# A minibinder interface on a DUF4158 domain-containing protein

A proline at the start of a short helix marks this site on the target, a DUF4158 domain-containing protein from Actinomycetes, of which the sequence shown may be a single domain. The binder has 85 residues. All structures, and the effect of every swap, are inferred from computational predictions rather than measured.

Target sequence: MRQEWSPEELLANWTLVGGDWDLVANKSGTTRLGFSLLLKFFELEGRFPDVLEEVPPAAVEYVADLVKVPATDFTKYTLVGRTAEYHRKQIREALGFRPSTVADEKALAE

Starting binder: SRRRRERRRRARERLWRRILELAGLYETDRAAFERELEEVAREVERSEFPLVREAFRRFKREVDRLPADEVIERLGALMKIALAQ

Predicted starting complex, target first:
């Protein structure tokens, strides 16, 4: 992930819009912040970060202010574990990964 | 130059990460917080960033007399000051 982000680029690339807010509606504090950052990171990179340090500090501060969660809560989010796995699943599903249809699965099986 | 701007950006981001680490330690290991506070204070003092140096000095003088939620709030403010340099 590139590390330098102008204010215009933060606005364009790291803002929660539309249905994103539905995804975070039931999340708070650390999980709201961590989920939002993973969502936007995934939109930009097509993958999740391997370590939290890949998320640019400017993006952490921008999103933290946007979702009204202190940036200090970011230290509590972990990429390992059931919560992060669930967040990654939700993000993939929301961003255009669709479950295979039965027809698609039959065709791939030949 | 571009190389100088990149070094300044990395330096700001390093301070941001160091202060974030302090916030984590404050909530999980106060003995480690006390030790790391001294190390981070030295890093901040050696930095080229006068606003965060001044703000960090004030924080360090007051931290023992602040309630926990105010300590975390002040650390978050220091993170923003560091990144704005």
């Amino acid at each position: 992930m590139r590390q330098e982000w102008s204010p215009e680029e933060l606005l364009a690339n790291w803002t929660l819009v539309g249905g994103d807010w539905d995804l975070v509606a039931n999340k708070s504090g650390t999980t709201r912040l961590g989920f939002s950052l993973l969502l936007k990171f995934f939109e930009l990179e097509g993958r999740f970060p391997d370590v939290l340090e890949e998320v640019p500090p400017a993006a952490v501060e921008y999103v933290a202010d946007l979702v009204k969660v202190p940036a200090t809560d970011f230290t509590k989010y972990t990429l390992v574990g059931r919560t992060a796995e669930y967040h990654r699943k939700q993000i993939r599903e929301a961003l255009g990964f669709r479950p295979s249809t039965v027809a698609d699965e039959k065709a791939l099986a030949e | 130059s571009r190389r100088r701007r990149e070094r300044r950006r990395r330096a700001r981001e390093r301070l941001w990460r160091r202060i974030l680490e302090l916030a984590g330690l404050y909530e999980t290991d106060r003995a480690a917080f006390e030790r790391e506070l001294e190390e981070v204070a030295r890093e901040v003092e050696r930095s080229e960033f006068p606003l965060v140096r001044e703000a960090f000095r004030r924080f360090k003088r007051e931290v023992d007399r602040l309630p926990a939620d105010e300590v975390i709030e002040r650390l978050g403010a220091l993170m923003k000051i560091a990144l704005a340099q």

The starting binder meets that proline, Pro57, with Glu13, Trp16 and Arg17 from helix 1 and Leu83 from helix 4. Both helices also reach a neighbouring target patch around Thr72. Each variant is made from the running best, initially the starting design, and compared with it.

## The surroundings of target Pro57

Variant 1 swaps binder Glu13 to Ala, Lys80 to Ala and Leu83 to Phe. Originally, Glu13 rests on target Pro57, Lys80 forms salt bridges with target Glu61 and Asp65, and Leu83 lies against Pro57 and Glu61. The modelled interaction gets much weaker, and the binder cannot be placed reliably. Lost charge pairing or crowding by the phenyl ring could contribute, but the swaps are not separated here.

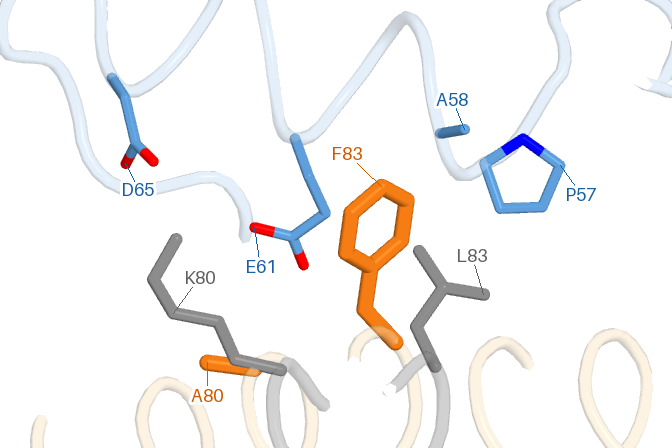
Binder Leu83 to Phe and Lys80 to Ala are overlaid on the earlier pose, with old side chains gray, new ones orange, and target Pro57, Ala58, Glu61 and Asp65 blue. Only one of the repeated predictions is pictured each time, with dashes for its possible hydrogen bonds; the text goes by what most predictions agree on, which may be fewer bonds.

In variant 2, the only swap is binder Glu13 to Met, at the helix 1 contact with target Pro57. The strength of the modelled interaction is essentially unchanged, and the swap is not kept. Methionine touches both Pro57 and target Gln3, while binder Arg17 gains a hydrogen bond to Gln3. A neutral, flexible chain can apparently stand in for glutamate, although the added contacts bring no clear benefit.

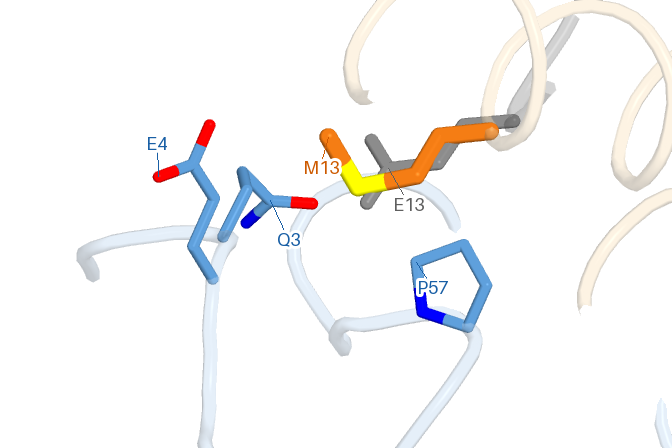
Binder Glu13 to Met is shown with target Gln3, Glu4 and Pro57.

Variant 3 reverses the charge beside target Pro57 by changing binder Glu13 to Lys. The result is a far weaker modelled interaction. Lysine reaches target Gln3 and Pro57, as methionine does, but binder Leu83 loses contact with target Glu61. Charge is the likelier cause than size: a lysine among the many arginines of helix 1 may repel its neighbours and alter how the binder sits.

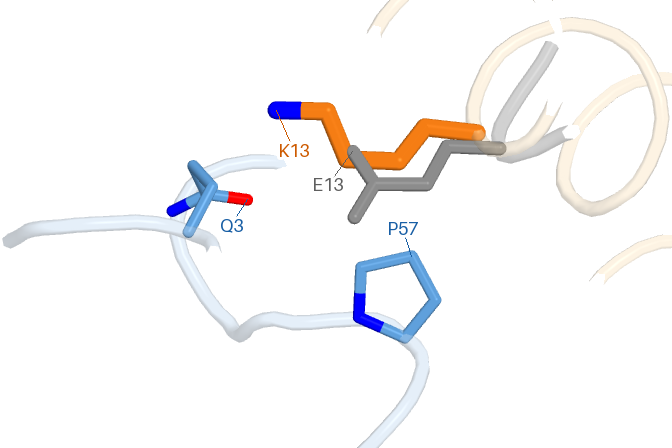
Binder Glu13 to Lys appears beside target Gln3 and Pro57.

Variant 4 combines binder Arg9 to Glu, Glu13 to Pro and Gly76 to Arg. In the running best, Arg9 leans on target Gln3, Glu13 meets Pro57, and Gly76 just grazes target Thr72. Together the swaps weaken the modelled interaction greatly, leaving no dependable arrangement of the chains. Proline may disrupt helix 1, and arginine may need more room than glycine leaves, though neither is tested alone.

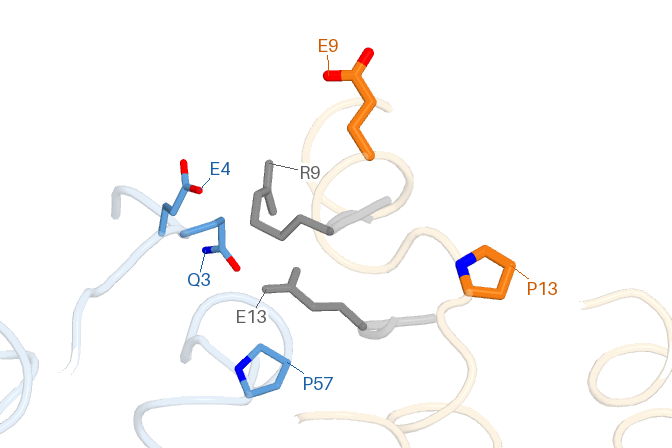
Binder Arg9 to Glu and Glu13 to Pro are superimposed on the earlier pose near target Gln3, Glu4 and Pro57.

Variant 5 changes binder Leu20 to Trp, Gly76 to Arg and Leu83 to Val. Leu20 normally sits against target Thr72 and Thr75, Gly76 skims Thr72, and Leu83 covers target Pro57 and Glu61. The modelled interaction becomes much weaker, and the binder's position is uncertain. Adding bulk near Thr72 while trimming it near Pro57 plausibly spoils the match between the surfaces, but no single swap can be blamed.

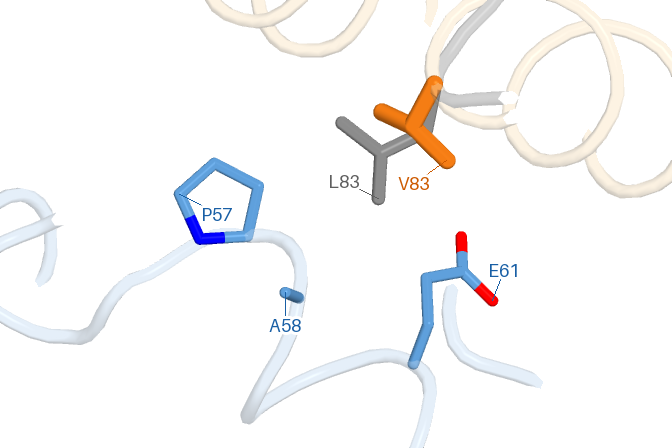
Binder Leu83 to Val is set on the earlier pose with target Pro57, Ala58 and Glu61.

Variant 6 takes binder Arg17 to Pro, replacing a helix 1 side chain that lies against target Pro57. A large weakening of the modelled interaction follows, with no well-defined complex. Proline lacks the backbone amide hydrogen that a helix uses for hydrogen bonding, so the result may say more about the helix than about any need for arginine.

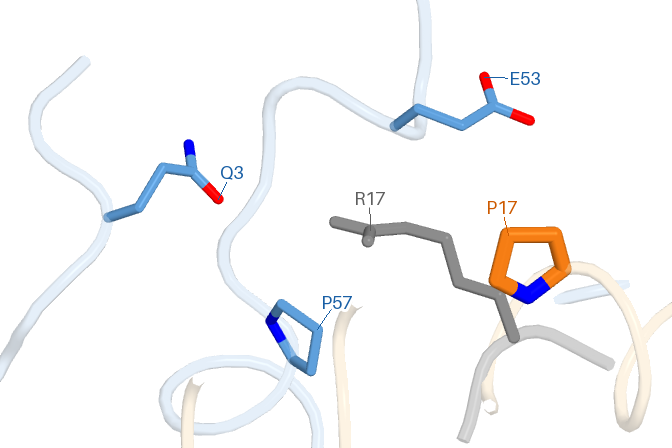
Binder Arg17 to Pro is mapped onto the earlier pose beside target Gln3, Glu53 and Pro57.

## The target surface from Glu61 to Lys76

Variant 7 swaps binder Glu27 to Ala, farther along helix 1, where the glutamate forms a salt bridge with target Lys76. The modelled interaction is much weaker. Alanine makes no lasting contact with the target. Since alanine generally suits a helix, the missing charge pair is the most likely explanation, even at this edge of the interface.

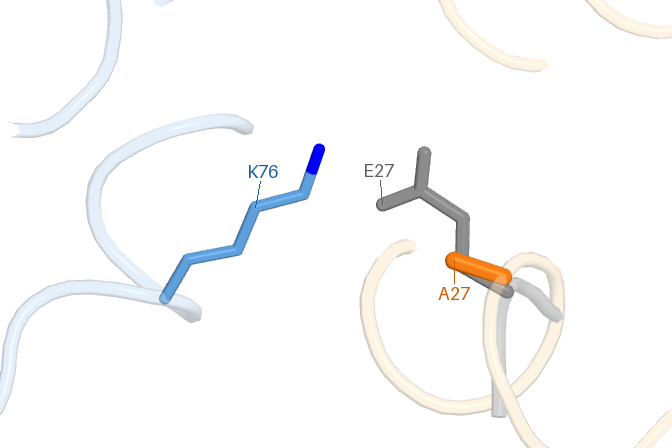
Binder Glu27 to Ala is shown with target Lys76.

In variant 8, binder Met79 to Tyr alters the helix 4 residue that rests on target Ala71. This makes the modelled interaction far weaker, and no trustworthy placement emerges. Methionine is slender and can bend around a nearby surface, whereas a rigid aromatic ring may not fit the same space.

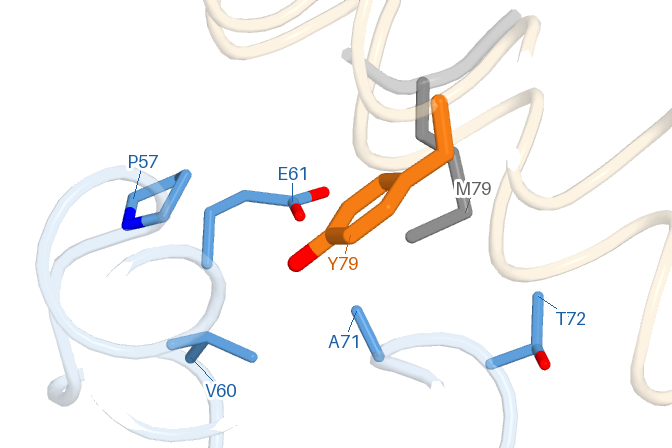
Binder Met79 to Tyr is overlaid on the earlier pose among target Pro57, Val60, Glu61, Ala71 and Thr72.

Variant 9 brings together binder Leu20 to Gln, Glu27 to Tyr and Leu83 to Tyr. On the target, Leu20 contacts Thr72 and Thr75, Glu27 pairs with Lys76, and Leu83 meets Pro57 and Glu61. The modelled interaction weakens sharply, and the binding geometry is unresolved. Variant 7 suggests that losing the salt bridge could be enough, although a polar residue at 20 and a larger one at 83 may add to the cost.

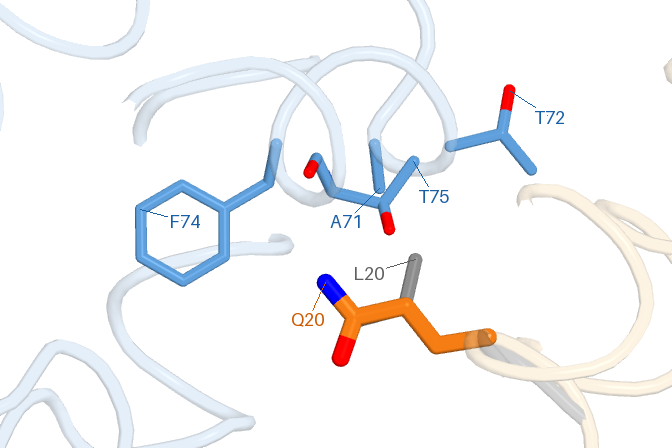
Binder Leu20 to Gln is placed on the earlier pose near target Ala71, Thr72, Phe74 and Thr75.

Variant 10 carries binder Leu83 to Trp alone, at the contact with target Pro57 and Glu61. The modelled interaction gets much weaker, and the new contacts cannot be assigned with confidence. The indole is probably too large for a space that suits leucine. The earlier phenylalanine, valine and tyrosine variants are consistent with a narrow shape preference here, but each includes other swaps.

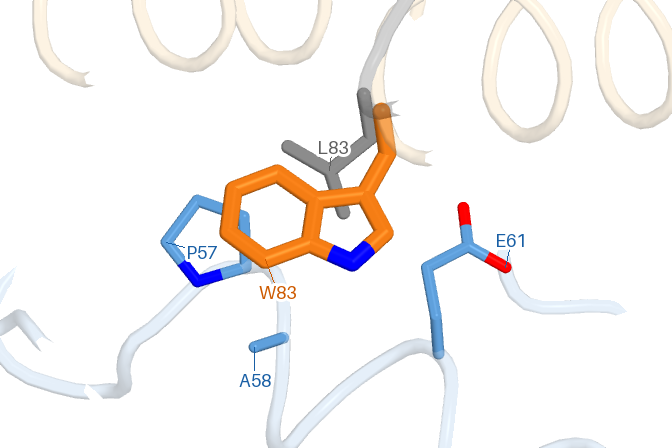
Binder Leu83 to Trp appears with target Pro57, Ala58 and Glu61.

With variant 11, binder Leu20 to Glu replaces the hydrocarbon chain lying on target Thr72 and Thr75. A far weaker modelled interaction results, without a reliable docking position. Burying a carboxylate means stripping away its water, and this patch probably offers too little in return. The starting design is still the running best.

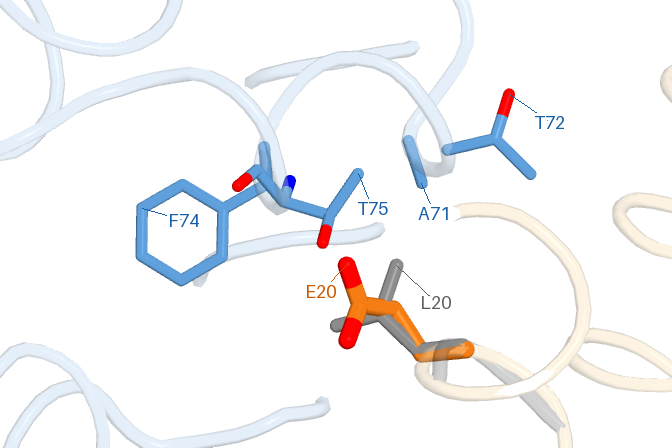
Binder Leu20 to Glu is superimposed on the earlier pose with target Ala71, Thr72, Phe74 and Thr75.

## Along binder helix 1

Variant 12 swaps binder Glu13 to Asp, shortening the side chain on target Pro57 while retaining its charge. The modelled interaction gets stronger, and this variant becomes the running best. Aspartate still touches Pro57, and binder Arg17 gains a hydrogen bond to target Gln3. That bond also appears with methionine, so it is unlikely to explain the gain alone. A short acidic chain may fit more neatly while offsetting the helix's positive charge, which would agree with methionine being tolerated and lysine disfavored.

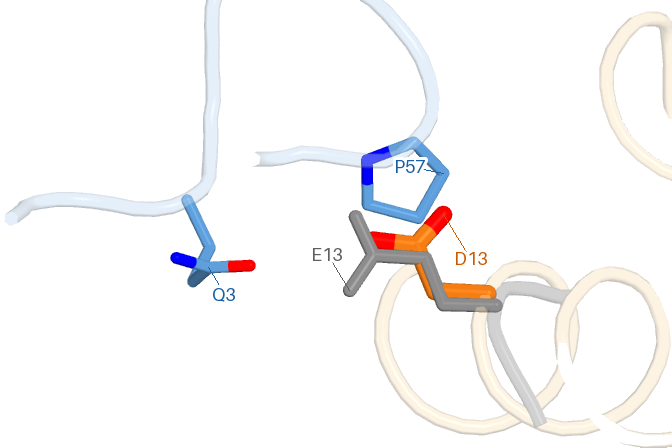
Binder Glu13 to Asp is drawn beside target Gln3 and Pro57.

Variant 13 adds binder Ala23 to Gln to the Asp13 design, at a position where the alanine methyl group touches target Thr72. The modelled interaction weakens greatly, and the binder has no convincing placement. Contact through so short a side chain implies a close approach, which probably leaves little room for glutamine.

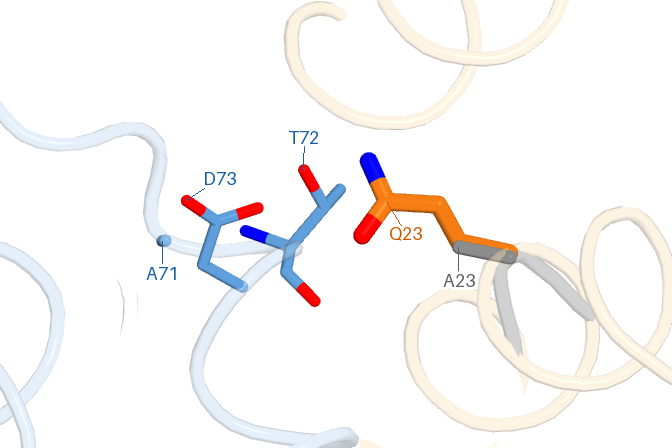
Binder Ala23 to Gln is overlaid on the earlier pose near target Ala71, Thr72 and Asp73.

In variant 14, binder Glu21 to Arg reverses the charge of a residue that has no persistent contact with the target. The modelled interaction strengthens, so Arg21 joins Asp13 in the running best. The arginine also stays clear of the target, while binder Met79 now reaches target Thr72. An indirect effect on the binder's helices or overall charge is possible, but the contacts do not establish the cause.

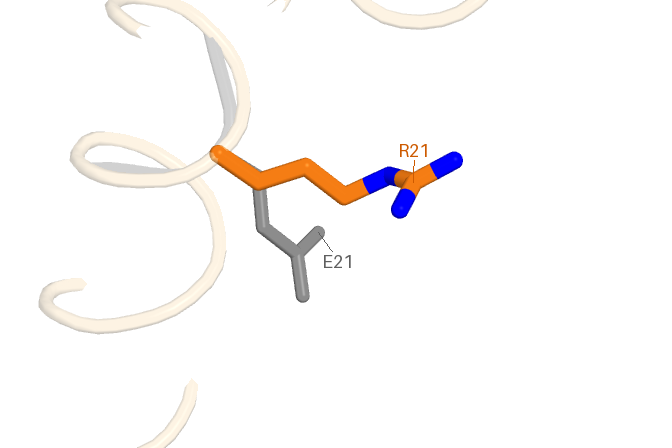
Binder Glu21 to Arg is shown with no target residue near enough to be drawn.

## Between target Pro57 and Thr72

Variant 15 changes binder Met79 to Ile, where methionine now lies against both target Ala71 and Thr72. The modelled interaction turns much weaker, and the swap is dropped. No secure arrangement of the complex is found. Isoleucine is hydrophobic too, but it is shorter and branches next to the backbone. Together with the tyrosine result, this suggests that the position needs methionine's narrow, flexible reach.

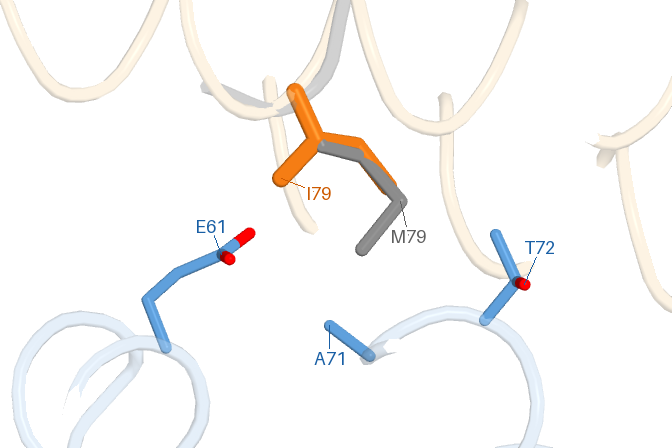
Binder Met79 to Ile is set on the earlier pose beside target Glu61, Ala71 and Thr72.

Variant 16 combines binder Arg10 to Ile, Arg17 to Tyr and Ala82 to Leu. Neither Arg10 nor Ala82 engages the target consistently. Arg17 hydrogen-bonds to target Gln3 and the backbone of Glu53, and rests against Glu53 and Pro57. The modelled interaction gets stronger, and all three swaps are carried forward.

Binder Tyr17 hydrogen-bonds to the backbone of target Leu52 and Val55, and nestles against Leu52, Glu53, Pro57 and Phe74. Binder Ile10 and Leu82 make no regular target contact, and binder Glu6 no longer sits close to the like-charged target Glu4. Tyrosine is a plausible source of the gain, since its ring can cover nonpolar surface while its hydroxyl satisfies backbone groups. No variant isolates it, however, and reduced repulsion or changes within the binder may contribute.

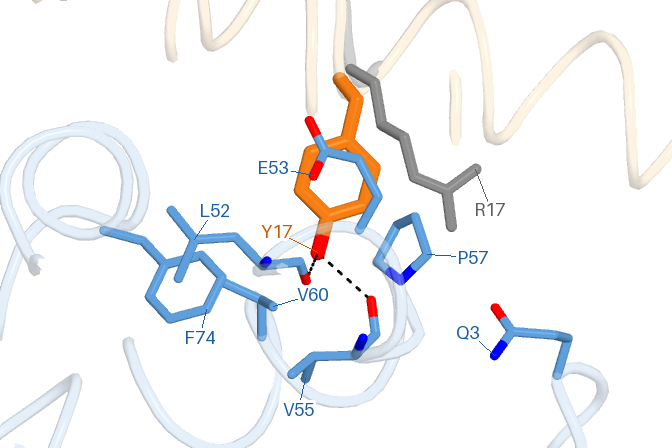
Binder Arg17 to Tyr is shown among target Gln3, Leu52, Glu53, Val55, Pro57, Val60 and Phe74.

## The interface as a whole

Variant 16 is the best design overall, with a modelled interaction far stronger than that of the starting binder. It carries Arg10 to Ile, Glu13 to Asp, Arg17 to Tyr, Glu21 to Arg and Ala82 to Leu, and its interface is predicted with confidence.

Final binder: SRRRRERRRIARDRLWYRILRLAGLYETDRAAFERELEEVAREVERSEFPLVREAFRRFKREVDRLPADEVIERLGALMKILLAQ

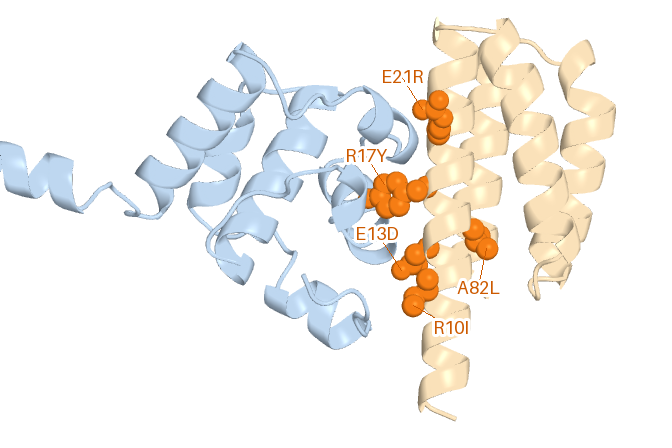
The final complex has the target in pale blue and the binder in pale orange, with side chains that differ from the start as orange spheres.

The predictions favor a closely fitted, largely nonpolar centre flanked by complementary charges. Around target Pro57, the preferred binder has a short acid at 13, leucine at 83 and, as part of a combined change, tyrosine at 17. Binder Trp16 covers target Pro57, Val60 and Glu61 and hydrogen-bonds to Glu61, although it is never varied. Against target Ala71 to Thr75, the favored binder side chains are a hydrophobic leucine at 20, a small alanine at 23 and a flexible methionine at 79.

At the edges, the predictions favor an acid at binder position 27 opposite target Lys76. They also retain binder Lys80 opposite target Glu61 and Asp65, a pairing never tested alone. Away from the contact surface, arginine is preferred to glutamate at binder position 21. The binder changes they advise against are proline within helix 1, positive charge at 13, negative charge at 20, loss of the acid at 27, extra bulk at 23 or 83, and a ring or branched chain at 79.